Student: What surface does this minibinder cover on its target, a DUF7668 domain-containing protein from Vibrionaceae?

The target is: MFKLTCLNKAEELKRYCQRWLDYLASQKFELADSLIDEANCYGQMWKKHLVFDAINDYFGDEREVKFDSCSIEVCNPKFLEAYDGTLMLDFDLMLNGELSDLTVQFEFSPVDNCMYKVSIHDIHVL

The starting binder is: MSRAEFAARLARELGEFIAERFPGLSERQKESAAKSARRFVRAAGNPSQDEIRKWVARFFRLPEPSEAFDSPESWRRVVAVLAAR

A model of the two together, with the target as the first chain:
């Protein structure tokens, strides 16, 4: 669950997603999974197995993948706000020491005042 | 047809629709979209036309679902697969 606490929505979303990146980089996958509250509106729950499925699709094989913890600011972050109040943050993954063109699409769906449920729409080359 | 056949056909036609509707995509982007379409269809099972439209719009971060569907020929093939279920 995400709580919007200040006026800079994009910065707060970046901080939330930075925690997700940091957990992945330190191989704390259960903690990374805890940041994803719900399946997206198409029933895809983006926990560890689906994240790695998308990465395997990206490389075309199953390989050893290391997420790298870097500032999300160098990952081409893009903030968007949908008509329905959904907040969105897209950014590229740093994999095996290199910034990739594999983009994660985070979504923050309003539940009530300042409270949001977090999901991922997809991980793909955008 | 079987669920597996339906899913495979729907995913293939959806990938082709995306490639035709968004002709500026690189080959890498088209391949990635095709793989994402397979994951979407697997999760959604038997999606409605509206569910597909919304998924495509969100996939490309479009502000309005209607903009995703001004390419009627490839969209008709998607609809035909849904109708054949």
């Amino acid at each position: 669950m995400f709580k919007l606490t200040c006026l800079n929505k994009a910065e707060e979303l970046k901080r939330y997603c930075q925690r997700w990146l940091d957990y992945l980089a330190s191989q704390k996958f259960e903690l990374a999974d805890s940041l994803i509250d719900e399946a997206n509106c198409y029933g895809q729950m983006w926990k560890k197995h689906l994240v790695f499925d998308a990465i395997n699709d990206y490389f075309g094989d199953e390989r050893e993948v290391k997420f790298d913890s870097c500032s999300i600011e160098v990952c081409n972050p893009k903030f968007l706000e949908a008509y329905d109040g959904t907040l969105m943050l897209d950014f590229d993954l740093m994999l095996n020491g290199e910034l990739s063109d594999l983009t994660v699409q985070f979504e923050f769906s309003p539940v009530d005042n300042c409270m949001y449920k977090v999901s991922i729409h997809d991980i793909h080359v955008l | 047809m079987s669920r597996a056949e339906f899913a495979a056909r729907l995913a293939r036609e959806l990938g082709e629709f995306i490639a035709e509707r968004f002709p500026g995509l690189s080959e890498r982007q088209k391949e990635s979209a095709a793989k994402s379409a397979r994951r979407f269809v697997r999760a959604a099972g038997n999606p409605s036309q509206d569910e597909i439209r919304k998924w495509v719009a969100r996939f490309f971060r479009l502000p309005e679902p209607s903009e995703a569907f001004d390419s009627p020929e490839s969209w008709r093939r998607v609809v035909a697969v849904l109708a054949a279920r």

Tutor: It covers several strands, nearby loops and part of a helix, where acidic and aromatic side chains mix. All structures and binding changes here are computational predictions, not lab measurements.

The binder's second helix sets Arg28 against target Asp101, and Arg39 against target Asp57 and Asp122. Its third helix lies along target Tyr42, His121 and His124, and Arg61 reaches the strands from the following loop.

Student: How is binding affected by R61K with E64D?

Tutor: Negatively, in the prediction, so the starting design remains the current lead. Binder Arg61 lies against target Leu80, Met88 and Gln105 and forms salt bridges with Asp90 and Glu107, while binder Glu64 only grazes target Tyr83. Lysine may not reproduce arginine's broad network, but this candidate has no reliable placement to inspect.

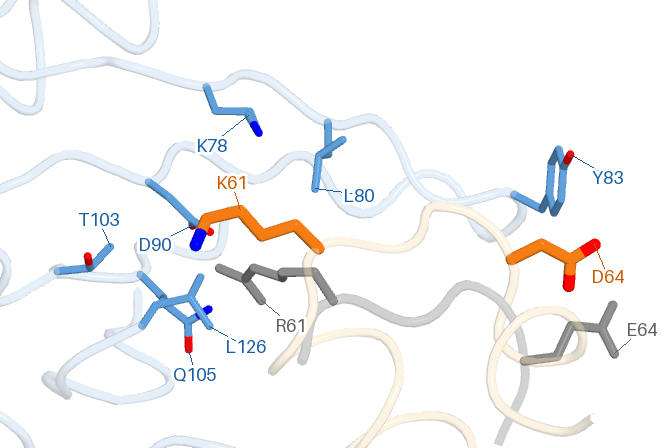
R61K and E64D near target Tyr83, Asp90 and Gln105, with old side chains gray, new ones orange and target residues blue. The close-ups each come from a single predicted structure, whose polar contacts are dashed; a bond that most other predictions lack is treated as absent in the text.

Student: Are K35R, F40R and K54R an upgrade over the current lead?

Tutor: No, they're a large predicted downgrade, leaving the binder's position uncertain. In the lead, binder Lys35 touches target Asp57, and target Tyr42 meets binder Phe40 and, faintly, Lys54. Replacing an aromatic partner with a charge could be costly, though no mutation is isolated.

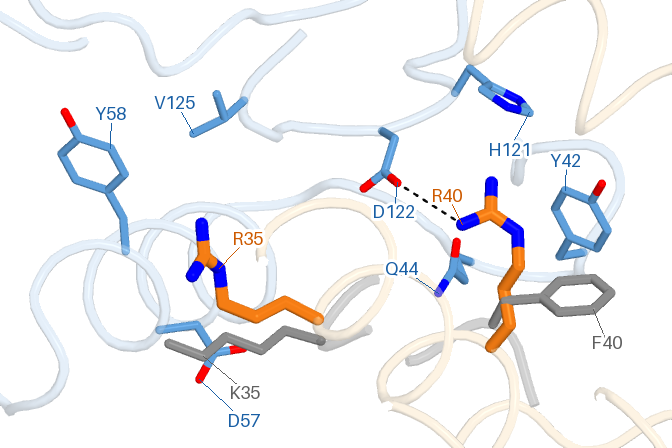
F40R and K35R near target Tyr42, Gln44 and Asp57.

Student: Does Q29Y with R58F improve binding, or is it a liability?

Tutor: It's predicted to be a severe liability. Binder Gln29 hydrogen-bonds to the backbone of target Leu126, and binder Arg58 pairs with target Asp84 and Glu107. Rings change the chemistry at both sites, and without a trustworthy complex, either could be responsible.

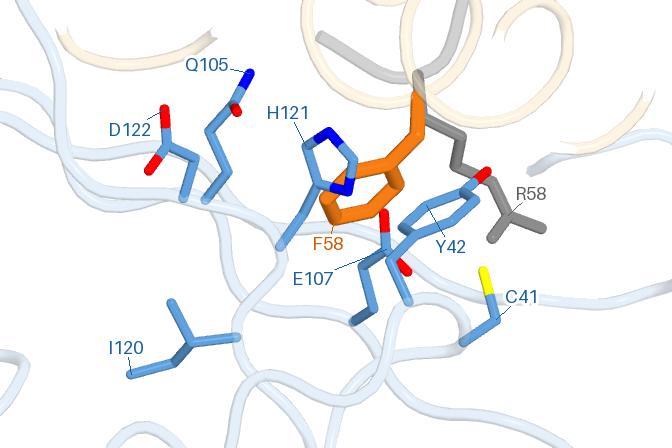
R58F laid onto the earlier design's pose, near target Glu107 and His121.

Student: Explain what R28F, R61N and E64W do to binding.

Tutor: They greatly impair modelled binding, and no clear arrangement emerges. Binder Arg28 bonds to target Tyr58 and Asp101, whereas binder Glu64 hardly participates. Removing both Arg28 and Arg61 plausibly leaves two acidic target patches without partners.

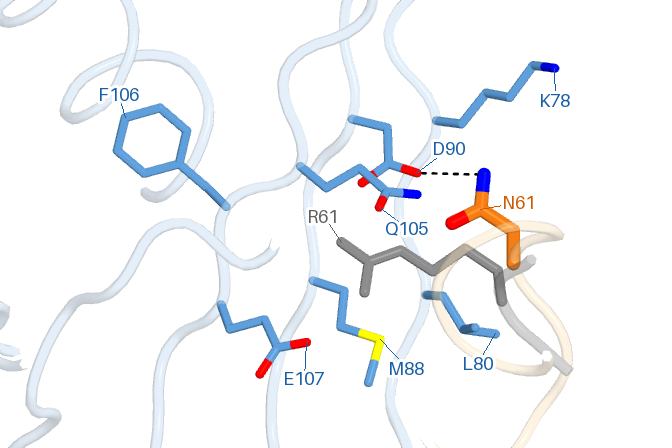
R61N near target Met88, Asp90 and Glu107.

Student: How is binding affected by R39V with F40W?

Tutor: It's expected to weaken. Binder Arg39 bridges target Asp57 and Asp122 and bonds to the Ile123 backbone, none of which a valine side chain can do. Tryptophan also adds bulk beside target Tyr42, though the new contacts are uncertain.

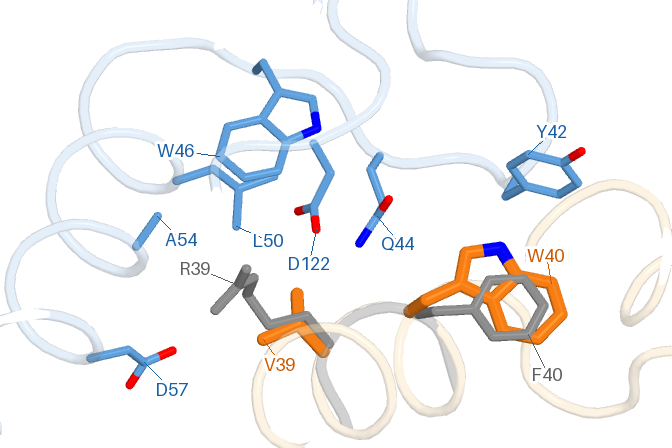
R39V and F40W laid onto the earlier design's pose, near target Tyr42, Asp57 and Asp122.

Student: Is R39V with A44I an upgrade?

Tutor: No, it's a predicted downgrade, with no dependable placement. Binder Ala44 only brushes target Tyr42. Both candidates containing R39V fall behind, which points toward the missing arginine.

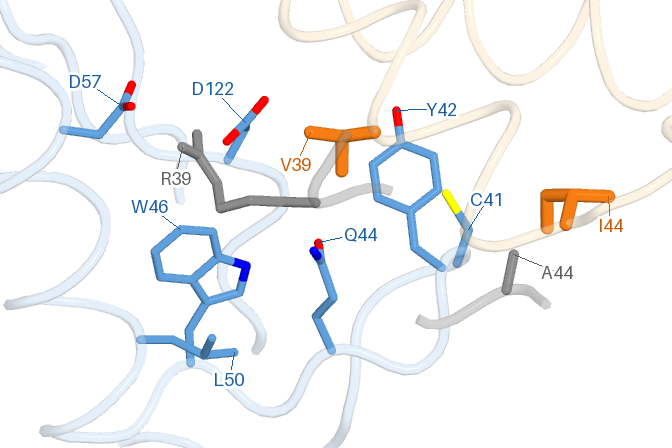
R39V and A44I near target Tyr42, Asp57 and Asp122.

Student: Does K35R with K54V help binding, or hurt it?

Tutor: Neither; it's computed to be neutral, and the current lead stays. Binder Arg35 still rests against target Asp57, without lysine's hydrogen bond to its backbone, and binder position 54 remains marginal. That tolerance makes F40R a likelier culprit in the earlier triple mutation.

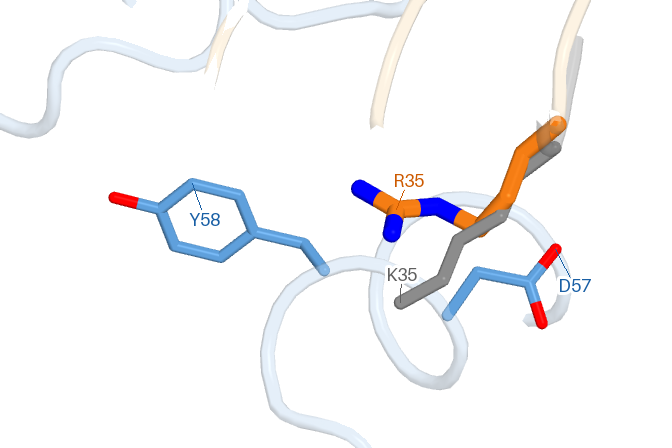
K35R beside target Asp57 and Tyr58.

Student: Explain what F59K does.

Tutor: It leaves predicted binding about unchanged and isn't kept. Binder Phe59 touches target His124, and its backbone bonds to Gln105 and His121. Lysine keeps the His124 contact and adds a hydrogen bond there, but loses the bond to His121. A ring seems unnecessary here.

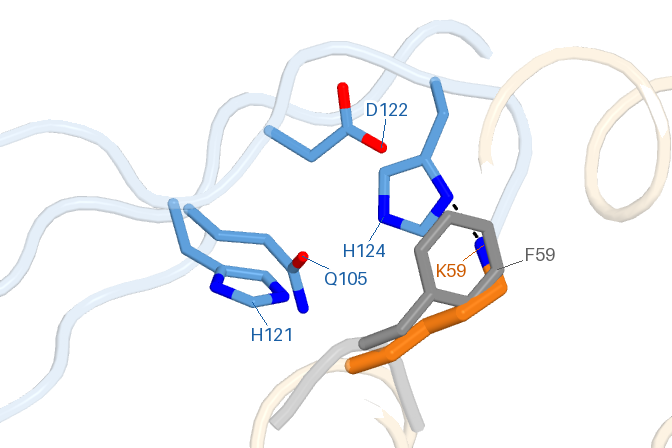
F59K near target Gln105, His121 and His124.

Student: How is binding affected by A19V with F59S?

Tutor: Very positively, by prediction, and this candidate becomes the current lead. Binder Ser59 keeps both backbone bonds, adds another to target His124, and offers its hydroxyl to target His121. Binder Val19, in the first helix, has no steady target contact, just like the alanine. The extra bonds may help, but valine could also act through the fold.

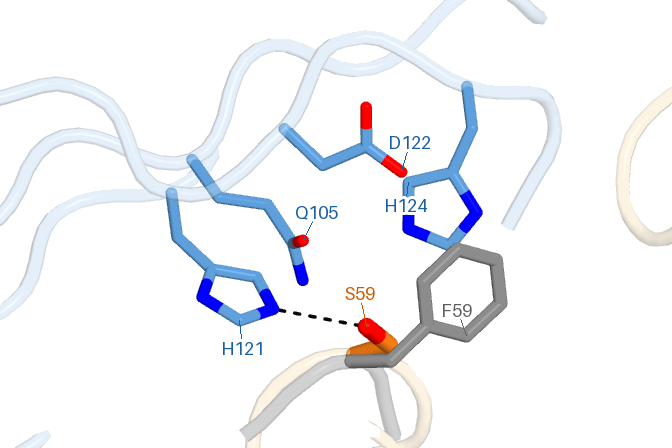
F59S near target Gln105, His121 and His124.

Student: Is R58W an upgrade over that lead?

Tutor: Yes, it's a predicted upgrade, and it's carried forward. Binder position 58 gives up salt bridges to target Asp84 and Glu107 and instead lies against Ala82, Asp84, Thr86 and Glu107. Despite its acids, this patch apparently rewards coverage by a broad ring more than charge pairing.

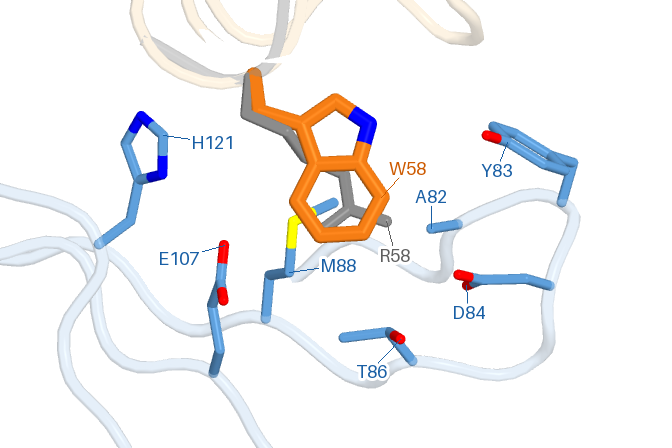
R58W near target Ala82, Asp84, Thr86 and Glu107.

Student: Does S32L with W55H improve binding, or is it a liability?

Tutor: It's a major liability in the model, which finds no convincing complex. Binder Ser32 bonds to the backbone of target Val125, and binder Trp55 nestles against target Tyr42 and His121. Leucine lacks the hydroxyl and histidine offers less surface, so either might undermine the fit.

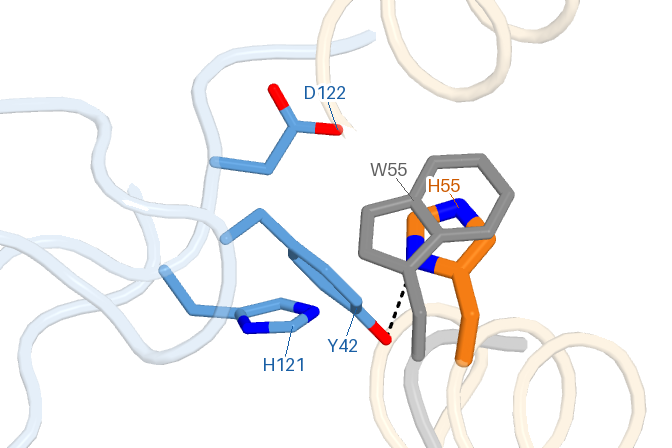
W55H near target Tyr42, His121 and Asp122.

Student: Explain what R28K, K35M and R61L do.

Tutor: They sharply impair expected binding, leaving the new contacts unresolved. Binder position 28 stays positive, but the binder loses charges facing target Asp57 and Asp90. Every candidate replacing binder Arg61 so far suffers, suggesting it matters, although it never changes alone.

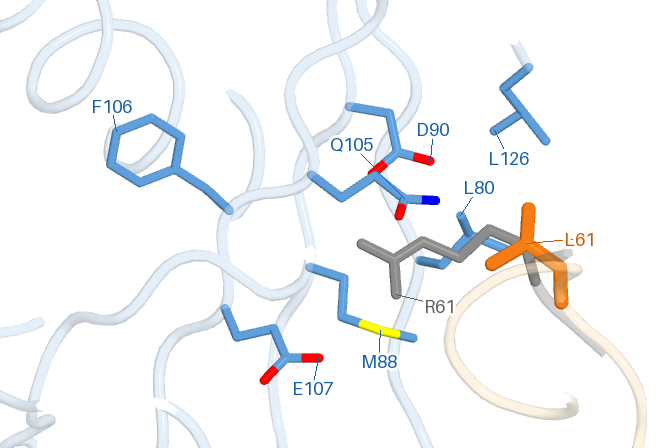
R61L laid onto the earlier design's pose, near target Leu80, Met88 and Asp90.

Student: How is binding affected by R21L, E51L and F60Y?

Tutor: Positively, the prediction says, and all three enter the current lead. Binder Leu51 settles against target Tyr42, which glutamate only skims. Binder Tyr60 engages target His124 and Leu126, where phenylalanine scarcely reaches Leu126. Binder position 21 makes no steady contact either way. Better packing probably outweighs some contacts lost by binder Trp55, but the credit can't be divided.

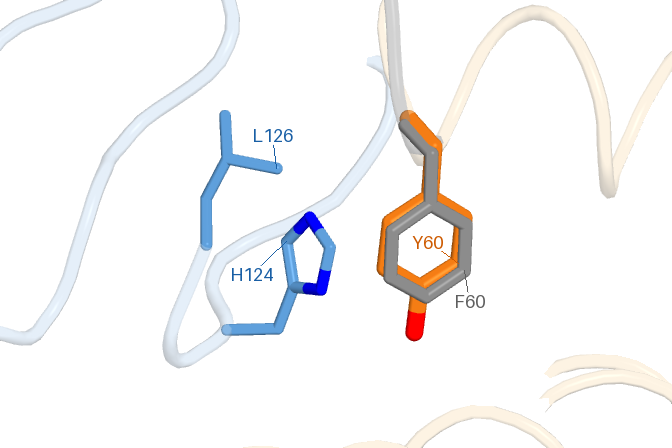
F60Y beside target His124 and Leu126.

Student: Is K35E with Y60L an upgrade?

Tutor: No, it's a computed downgrade. Binder Glu35 loses lysine's hydrogen bond and puts a negative charge beside target Asp57. Binder Leu60 loses target His124 and only grazes Leu126. Repulsion and thinner packing may both contribute.

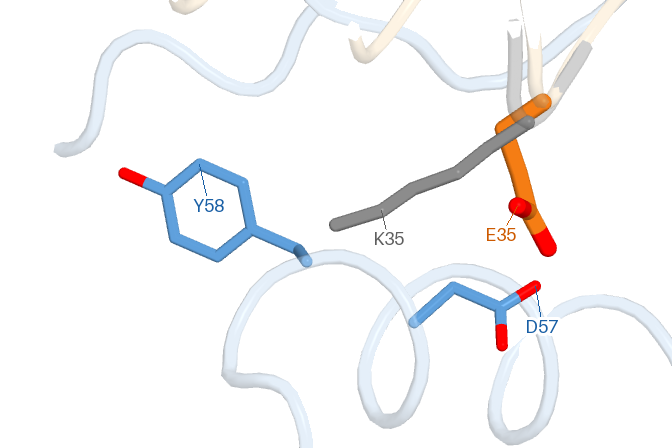
K35E beside target Asp57 and Tyr58.

Student: Is R28K with Q29Y an improvement or a liability?

Tutor: A liability, as modelled. Binder Lys28 preserves the bonds to target Tyr58 and Asp101. Binder Tyr29 touches target Leu126 but loses glutamine's bond to that backbone and its contact with Val125. That makes Q29Y the stronger suspect, as it may be in its earlier pairing with R58F.

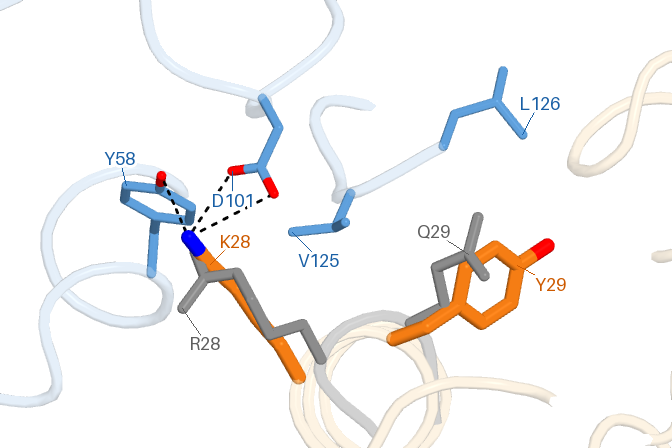
R28K and Q29Y near target Tyr58, Asp101, Val125 and Leu126.

Student: Explain what S59L does.

Tutor: It leaves expected binding essentially unchanged, so serine stays. Binder Leu59 keeps the backbone bonds and trades the hydroxyl's bond for packing against target His121, Asp122 and His124. Neither serine's small size nor its hydroxyl therefore seems essential.

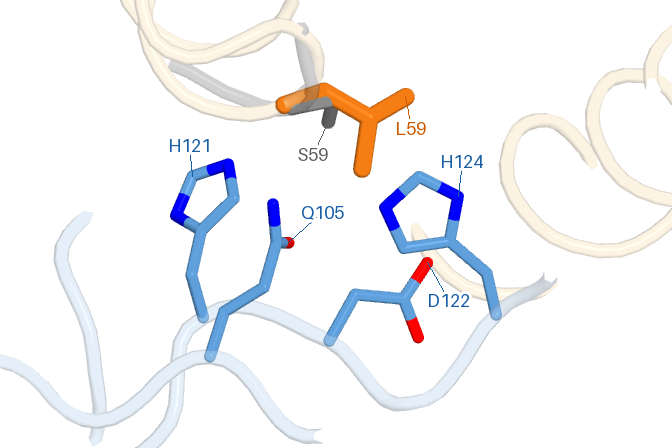
S59L near target His121, Asp122 and His124.

Student: How is binding affected by W58R?

Tutor: Negatively, in the prediction, so tryptophan stays. Binder Arg58 regains salt bridges with target Asp84 and Glu107 but loses the ring's packing against Met88 and Glu107. Single mutations in both directions now support a preference for tryptophan's broad surface.

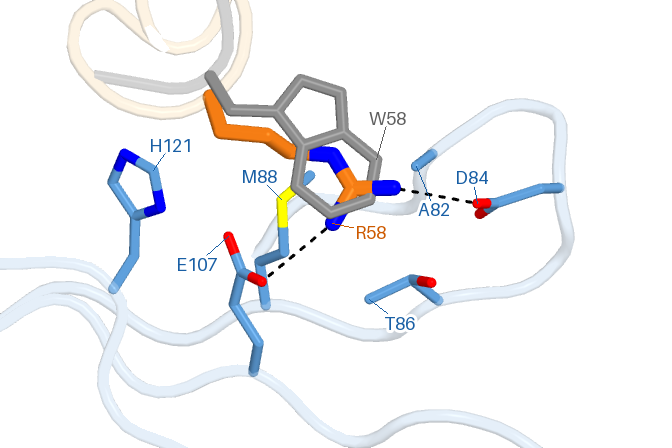
W58R near target Asp84, Thr86, Met88 and Glu107.

Student: Is K35S an upgrade over the current lead?

Tutor: No, it's a predicted sideways move and isn't adopted. Binder Ser35 hydrogen-bonds to target Asp57, replacing lysine's packing and its bond to that residue's backbone. A positive charge appears optional here.

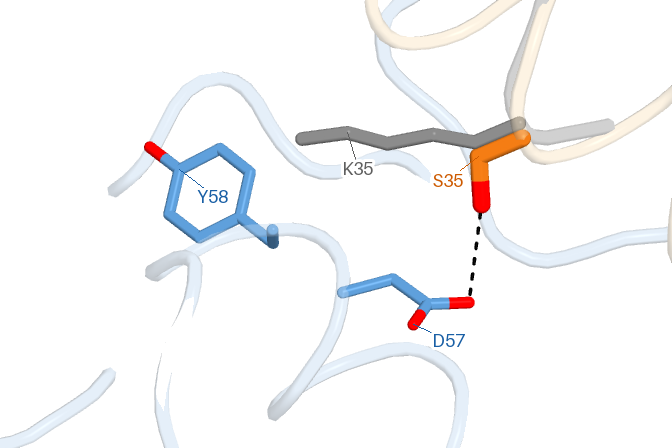
K35S beside target Asp57 and Tyr58.

Student: Which design comes out best overall?

Tutor: The one carrying A19V, R21L, E51L, R58W, F59S and F60Y. Its interface is confidently modelled, and its predicted binding is far better than the starting design's.

Its sequence is: MSRAEFAARLARELGEFIVELFPGLSERQKESAAKSARRFVRAAGNPSQDLIRKWVAWSYRLPEPSEAFDSPESWRRVVAVLAAR

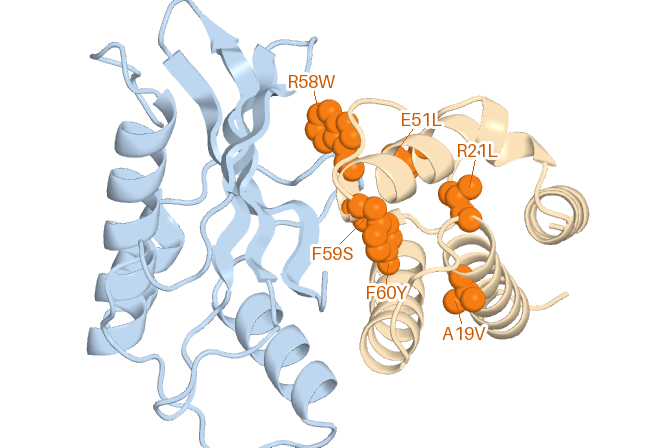
The whole final complex, with the target pale blue, the binder pale orange and side chains that differ from the start as orange spheres.

Student: So what does this target want from a binder?

Tutor: The predictions favor positive side chains at three binder positions: Arg28 facing target Asp101, Arg39 between Asp57 and Asp122, and Arg61 by Asp90 and Glu107. They also favor keeping the binder's polar Gln29 and Ser32, which bond to the target backbone at Leu126 and Val125. Those preferences are inferred from combined mutations.

The clearest single preference is binder Trp58 over target Thr86, Met88 and Glu107. Aromatic or nonpolar packing also appears useful from binder Phe40, Leu51 and Trp55 around target Tyr42, and from binder Tyr60 against target His124 and Leu126. Binder position 59 seems to work largely through its backbone, accepting serine or leucine, while position 35 tolerates lysine, arginine or serine.

The predictions argue against stripping those three positive charges, placing an acid beside target Asp57, shrinking the aromatic contacts, or putting bulky side chains where the binder bonds to the target's terminal backbone.